Engineer: A tyrosine on one of the target's strands stands out at this site, with a glycine nearby and a helix bearing leucines beyond. The target is a predicted nuclease of the RNase H fold, HicB family, from Dysgonomonas, possibly just one domain of it.

Target sequence: MKLIAIIEKGKDGYGIYVTNLIDHGLTGMGKTVEAAKSDMYEALQLLVSIYTDEGNAVPDELDNPEFVFKYDIPSFFEDFDCIKISKIAAKAGINESLVRQYKNKLAFASEEQTNKIKDAVHELGKELLAVEFK

Starting 83-residue minibinder: MDKEEEKKIIEEYMEKVDEMLKEIEKLEEEDAQSFFKKQILKIKDILKDSIDDKKKRLLAIFAFNRLFSKFEEFKEEEKKRKQ

Structure prediction before any mutation:
Amino acid sequence: MKLIAIIEKGKDGYGIYVTNLIDHGLTGMGKTVEAAKSDMYEALQLLVSIYTDEGNAVPDELDNPEFVFKYDIPSFFEDFDCIKISKIAAKAGINESLVRQYKNKLAFASEEQTNKIKDAVHELGKELLAVEFK
Amino acid sequence: MDKEEEKKIIEEYMEKVDEMLKEIEKLEEEDAQSFFKKQILKIKDILKDSIDDKKKRLLAIFAFNRLFSKFEEFKEEEKKRKQ
């Protein structure tokens, strides 16, 4: 089953919460997105252990789930810090200073601007997949 | 375990949840307040529906204790930044 996990930047860290679990709460917190993910994975393992320690079947939604992470713009650039903001801004056709404002939560992207950033990210992904090494 | 004892456990944790929600609403950082509020309200809903499901109740209590520990750490870090 695919679990949808939202990643959001707070003032001094990141929070993750899963949106499509009915009978369980699953969250993570950390100073980085990586730390928040690790915290959530630990919580998942503890939830699973509650079932297995009593000899109960693990619910399908908790049994080695695939996570689909949905990022706000700040958390994306933190987690993918190998990507230059200027290059994404150029691909998206958005002023670099404005994208930096989105990253720092000084301005908030519209749905249209968010879609431009998403499309730029996906374009980069296609380019990366086409890379060959001699 | 008899239902009267189960009901007392639920009522105890419902009170803890409500007290924590009051503290969450005092947070100045809106993003943190929203994050903790979403999670504590989810736990509250699970706990409400747990009288006939001991496993569901234990999972809700686990989630509460974990979230509470994270919230206390968050408040301590917030105090340090204001000094």

Analyst: That is the target's Tyr17. All structures and binding effects here are computed predictions, not measurements. Every replacement is in the binder, and each design is compared with the best so far, the parent sequence.

Engineer: What about p.Gln39Asn with p.Arg66Glu? Gln39, in helix 2, rests against target Tyr17 and Thr27. Arg66, in helix 3, touches target Ala43 and holds target Asp39 by a salt bridge and a backbone hydrogen bond.

Analyst: Predicted binding is reduced, and no reliable pose emerges. Glutamate may repel the target's Asp39, though the two replacements cannot be separated.

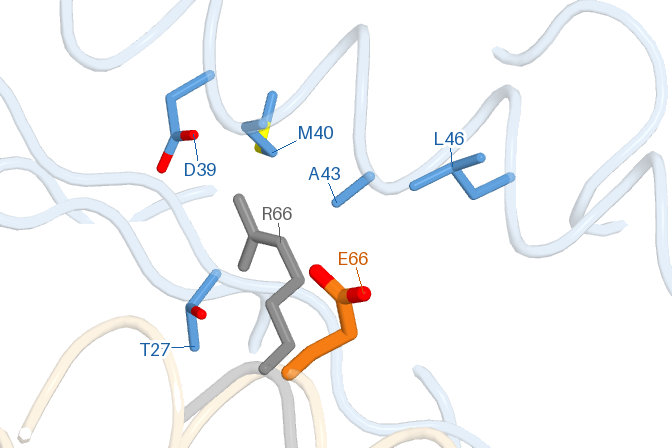
The site of p.Arg66Glu, with target Thr27, Asp39 and Ala43, showing the old side chain in gray, the new in orange and target residues in blue. In every panel, a dashed line is a polar contact in that particular model; the text goes by what most predictions agree on, which may be fewer bonds.

Engineer: And p.Phe36Leu with p.Lys42Glu? Phe36 touches target Met29, while Lys42 hydrogen-bonds to the backbone of target Leu21 and Ile22.

Analyst: Predicted binding is essentially unchanged. Leu36 still meets Met29, but Glu42 finds no steady partner. The pose shifts, losing polar links to target Lys11, Tyr17 and Lys105 while adding packing on Thr27 and Glu54, which may compensate.

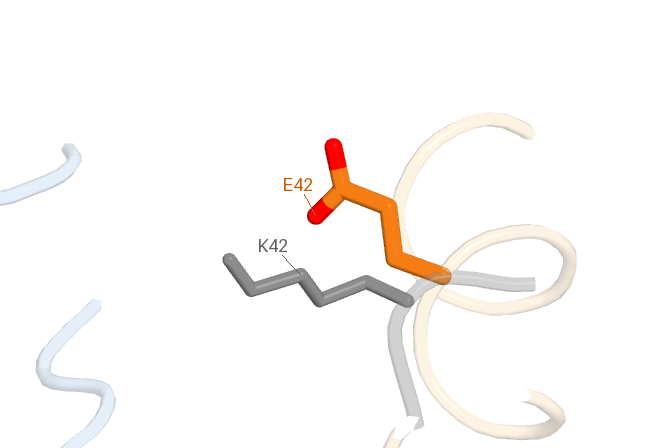
The site of p.Lys42Glu, with the old binder laid onto the new pose.

Engineer: What does p.Arg66Asn do alone, where arginine pairs with target Asp39?

Analyst: The predicted effect is strongly negative, with no dependable pose. Asparagine is short and neutral, and this parent seems to need arginine's reach or charge.

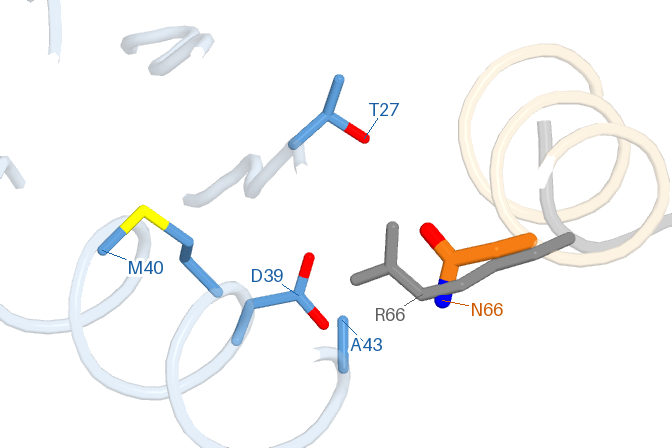
The site of p.Arg66Asn, with target Thr27, Asp39 and Ala43.

Engineer: How about p.Lys42His, at the lysine bonded to the target's Leu21 and Ile22 backbone?

Analyst: It is predicted to boost binding and joins the parent sequence. Histidine makes the same hydrogen bonds, so the contacts don't explain the gain. Its less flexible side chain may help.

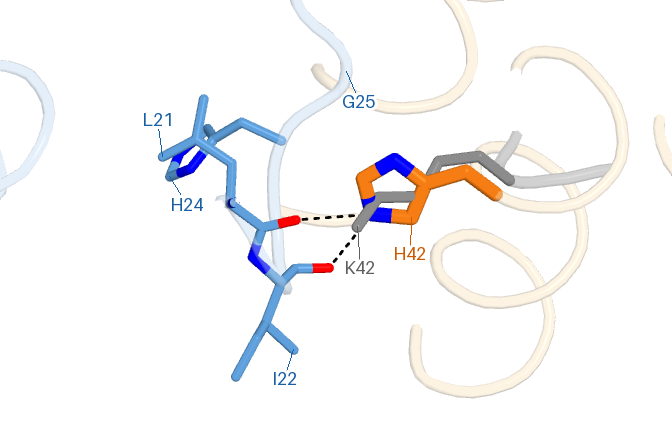
The site of p.Lys42His, with target Leu21, Ile22 and His24.

Engineer: In this parent, Arg66 also hydrogen-bonds to target Thr27. What does p.Arg66Ser do?

Analyst: Predicted binding is sharply reduced, and the pose is uncertain. Serine is probably too short to bridge target Thr27 and Asp39.

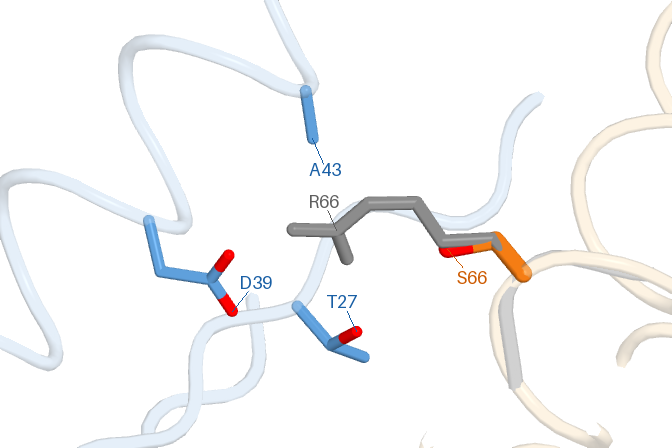
The site of p.Arg66Ser on the earlier pose, with target Thr27, Asp39 and Ala43.

Engineer: And p.Arg66Met, a longer side chain at that same bridge?

Analyst: The predicted effect is strongly negative, again without a trustworthy pose. Length apparently cannot substitute for arginine's polar bonds here.

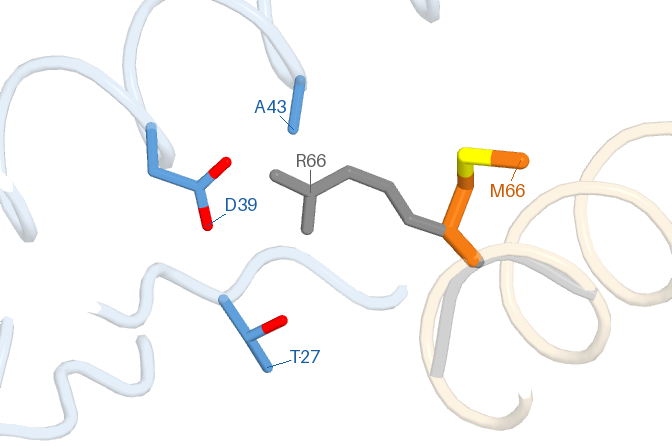
The site of p.Arg66Met on the earlier pose, with target Thr27, Asp39 and Ala43.

Engineer: What about p.Phe35Met with p.Glu77Tyr? Phe35 covers target Gly15, Ile16, Tyr17 and Met29, and Glu77 forms a salt bridge with target Lys31.

Analyst: Together they are predicted to diminish binding greatly, and no placement is convincing. A flat ring probably suits the space over glycine, but the lost charge pair could matter too.

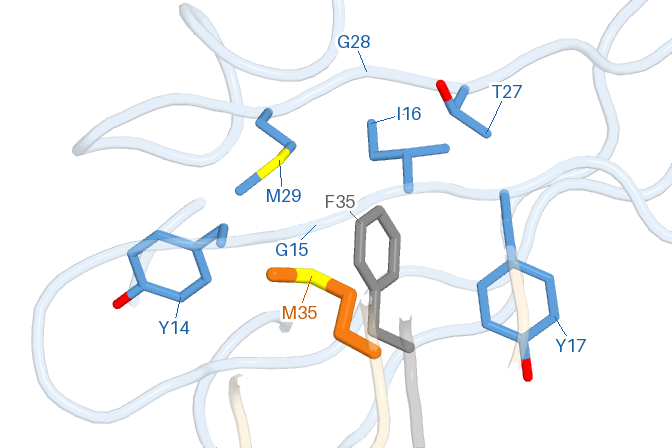
The site of p.Phe35Met, with target Gly15, Ile16, Tyr17 and Met29.

Engineer: How does p.Gln39Lys fare, where glutamine lies against target Tyr17 and Thr27?

Analyst: Predicted binding is much reduced, with no reliable pose. A long, charged side chain may be hard to accommodate against these uncharged strand residues.

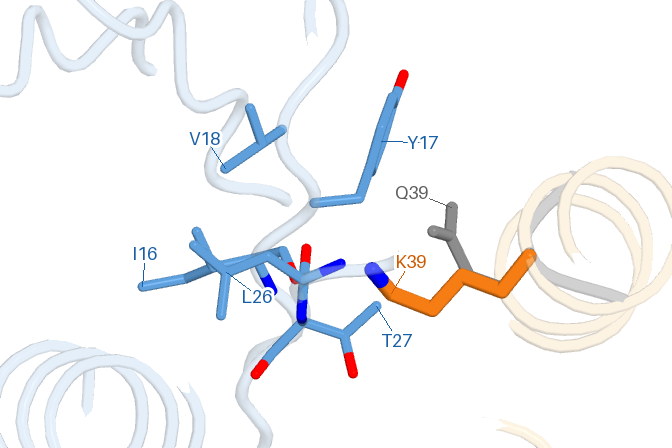
The site of p.Gln39Lys on the earlier pose, with target Tyr17 and Thr27.

Engineer: And p.Glu29Trp? This loop glutamate leans on target Lys11 and hydrogen-bonds to its backbone.

Analyst: The predicted effect is negative. Tryptophan still touches Lys11 but loses the hydrogen bond, a plausible cost. The binder's Arg81 also loses contact with that lysine.

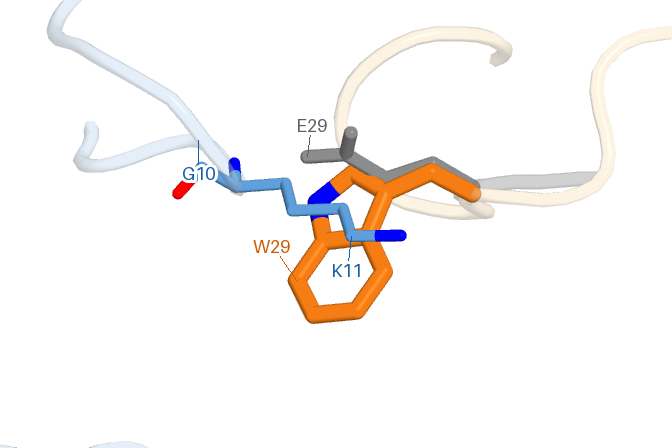
The site of p.Glu29Trp, with target Gly10 and Lys11.

Engineer: What about p.Asp31Glu with p.Leu58Met? Asp31 pairs with target Lys105, and Leu58 only grazes target Glu54.

Analyst: Predicted binding is improved, and both enter the parent sequence. Glu31 keeps the salt bridge, while Met58 now packs against Glu54. Extra reach could help at either position.

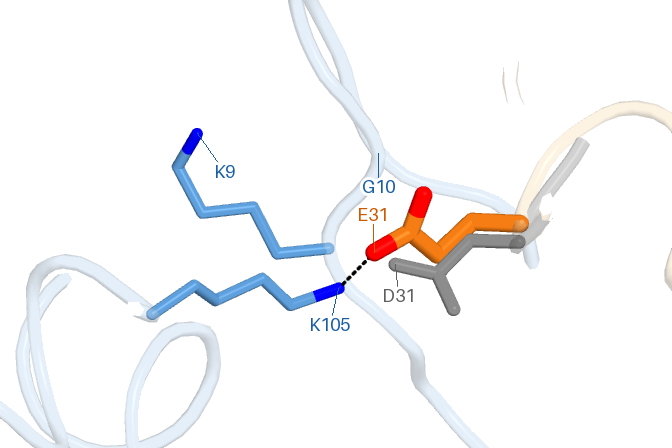
The site of p.Asp31Glu, with target Lys9, Gly10 and Lys105.

Engineer: And p.Glu31Lys with p.Ile46Val? Glu31 pairs with target Lys105, and Ile46 sits against target Asp23 and His24.

Analyst: This design is predicted to diminish binding severely. Lys31 hydrogen-bonds to the backbone of target Lys9 but faces the like charge of Lys105, and Val46 has no steady contact. Repulsion and lost packing may both contribute.

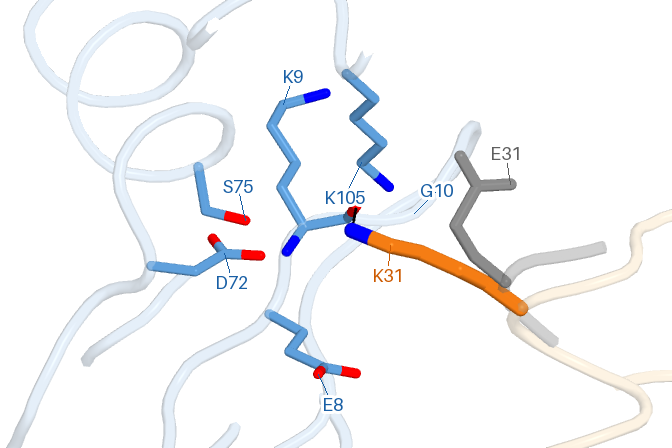
The site of p.Glu31Lys, with target Lys9 and Lys105.

Engineer: How about p.Lys56Arg with p.Phe62Trp? Lys56 pairs with target Asp23, while Phe62 lies on the target helix at Leu46, Leu47 and Ile50.

Analyst: Predicted binding is reduced. Both keep their partners, so the contacts offer no explanation, although either bulkier side chain might fit less comfortably.

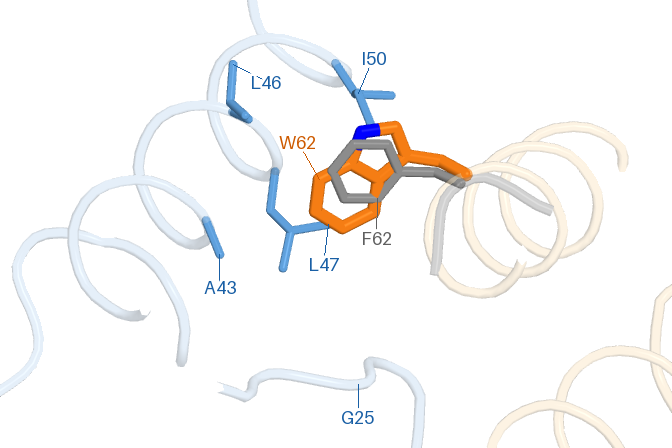
The site of p.Phe62Trp, with target Leu46, Leu47 and Ile50.

Engineer: What does p.Arg81Glu do? Arg81 forms a salt bridge with target Asp12 but is also near target Lys11.

Analyst: The predicted effect is about neutral, although Glu81 now has a like charge beside Asp12. Attraction and repulsion may roughly cancel at this mixed-charge loop.

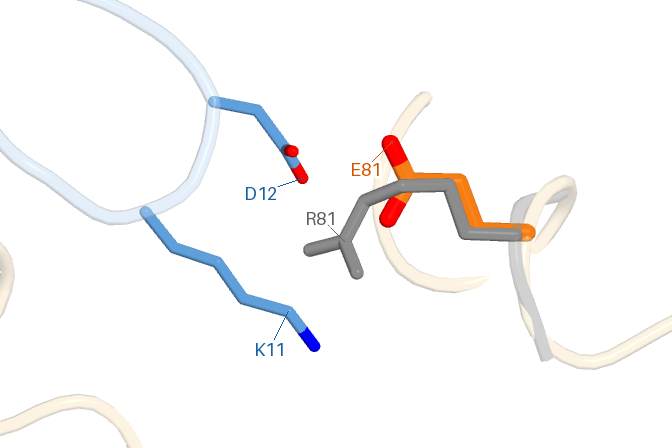
The site of p.Arg81Glu, with target Lys11 and Asp12.

Engineer: And p.Glu29Asp, shortening the residue bonded to the target's Lys11 backbone?

Analyst: It is predicted to diminish binding. Aspartate keeps the hydrogen bond and packing, but its charge lies close to target Asp12. Glutamate may be the right length to make the bond without that repulsion.

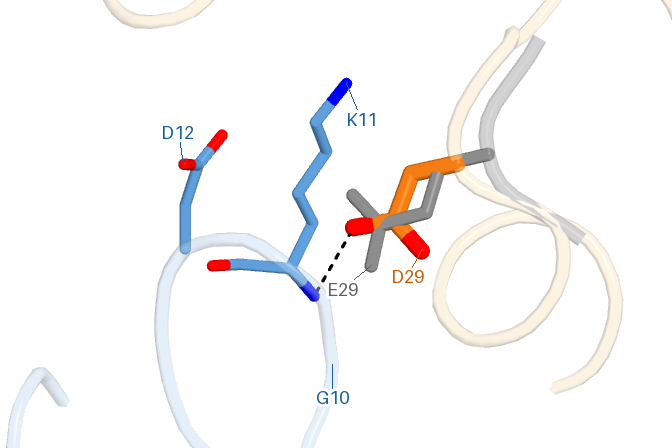
The site of p.Glu29Asp, with target Lys11 and Asp12.

Engineer: What about p.Gln39Asn with p.Leu59Ala? Gln39 touches target Tyr17 and Thr27, and Leu59 presses on target His24, Ile50 and Tyr51.

Analyst: Predicted binding is greatly improved, making this the parent sequence. Asn39 touches only Thr27, and Ala59 just brushes leucine's former partners and target Leu47. The binder's Glu29 gains packing on target Gly10 and Met58 on target Ile50, while His42 loses packing on target Ile22. Smaller side chains may let the helices seat better, though neither replacement can claim the credit alone.

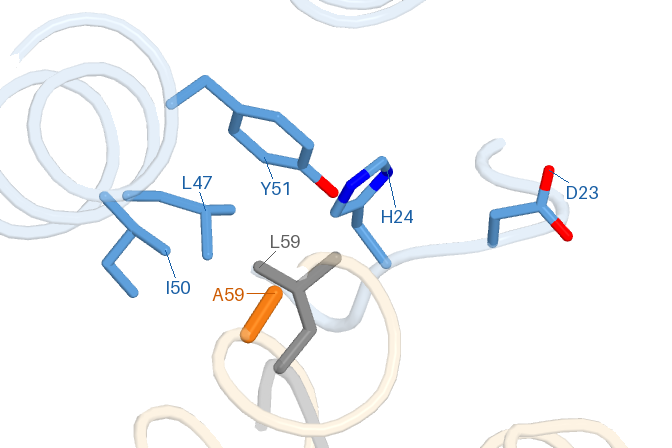
The site of p.Leu59Ala, with target His24, Leu47, Ile50 and Tyr51.

Engineer: How does p.Arg66Asn fare in this parent, where arginine contacts target Thr27, Asp39 and Ala43?

Analyst: Predicted binding is essentially unchanged, unlike before. Asn66 only skims Thr27 and Ala43, but the binder's Ala63 now meets target Gly25, and Lys70 meets target Thr27 and Gly28. That packing may offset the lost salt bridge. The parent keeps arginine.

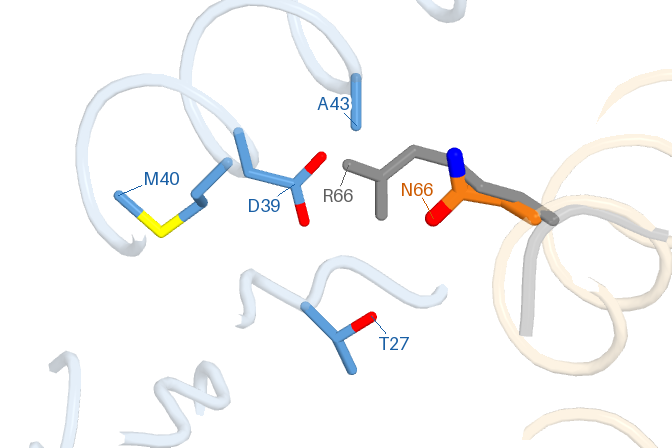
The site of p.Arg66Asn, with target Thr27, Asp39 and Ala43.

Engineer: And p.Met58Lys with p.Arg81Glu? Met58 rests on target Ile50, and Arg81 pairs with target Asp12.

Analyst: The predicted effect is roughly neutral. Lys58 keeps the packing and adds a salt bridge to target Glu54. However, Glu81 faces Asp12's like charge, and the binder's Arg66 loses its backbone bond to target Thr27, so gains and losses may balance.

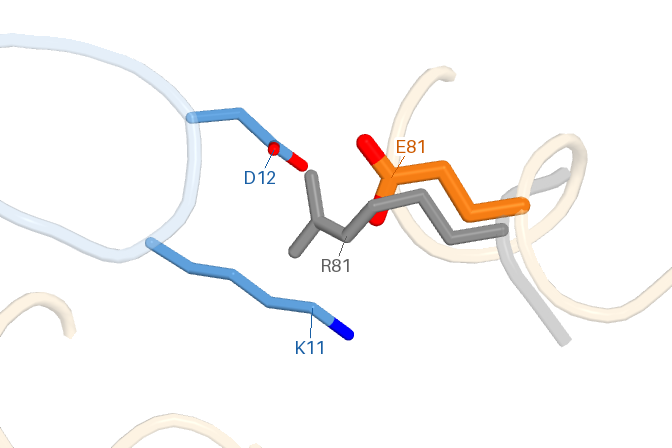
The site of p.Arg81Glu, with target Lys11 and Asp12.

Engineer: What about p.Arg66Asn with p.Arg81Glu, removing the salt bridges these arginines make to target Asp39 and Asp12?

Analyst: Predicted binding stays about the same. Asn66 makes only light contact, and Glu81 sits near Asp12. The binder's Phe62, Ala63 and Lys70 gain packing on target Ala43, Gly25 and Thr27 respectively, which probably compensates.

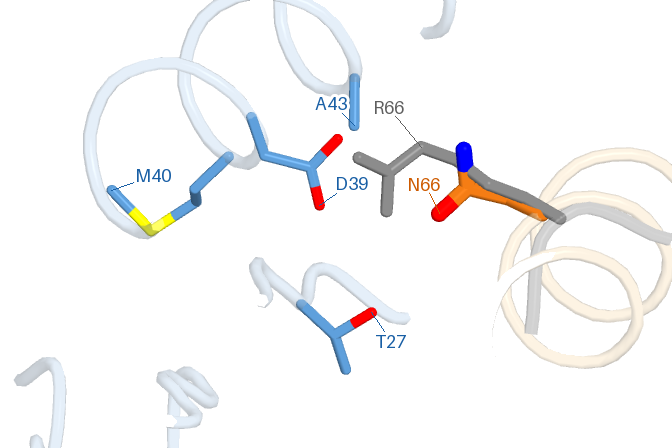
The site of p.Arg66Asn, with target Thr27, Asp39 and Ala43.

Engineer: Which design is best overall?

Analyst: The one carrying p.Asp31Glu, p.Gln39Asn, p.Lys42His, p.Leu58Met and p.Leu59Ala. Its predicted binding is greatly improved over the start, and its interface is modelled with confidence.

Final sequence: MDKEEEKKIIEEYMEKVDEMLKEIEKLEEEEAQSFFKKNILHIKDILKDSIDDKKKRMAAIFAFNRLFSKFEEFKEEEKKRKQ

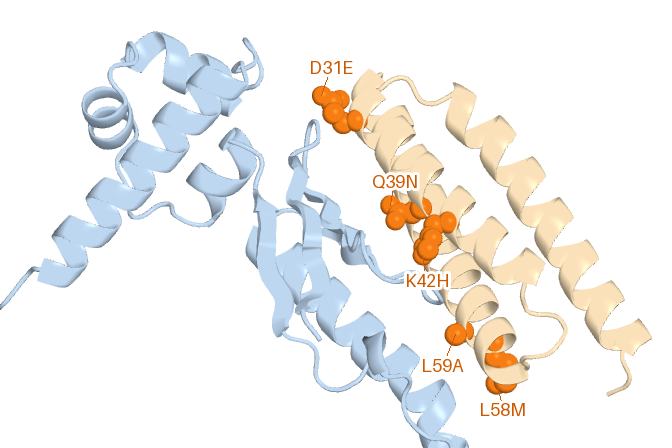
The final complex, with the target pale blue, the binder pale orange and side chains that differ from the start as orange spheres.

Engineer: So what does this target want from a binder?

Analyst: The predictions favor two hydrophobic anchors, Phe35 on the target strands around Gly15 and Tyr17, and Phe62 on the target's Leu46, Leu47 and Ile50, with Ile46 against its Asp23 and His24. Evidence for each comes only from paired replacements. They also favor compact Asn39 together with Ala59, His42 bonding to the target's loop backbone, Glu29 at target Lys11, and an acid at 31 facing target Lys105, paired with a long side chain at 58.

Arg66, facing target Asp39, appears critical until binder positions 39 and 59 shrink, after which asparagine is tolerated. Position 81 accepts either charge. The predictions argue against lysine at 39, tryptophan or aspartate at 29, and, less certainly, a positive charge at 31 or extra bulk at 56 and 62.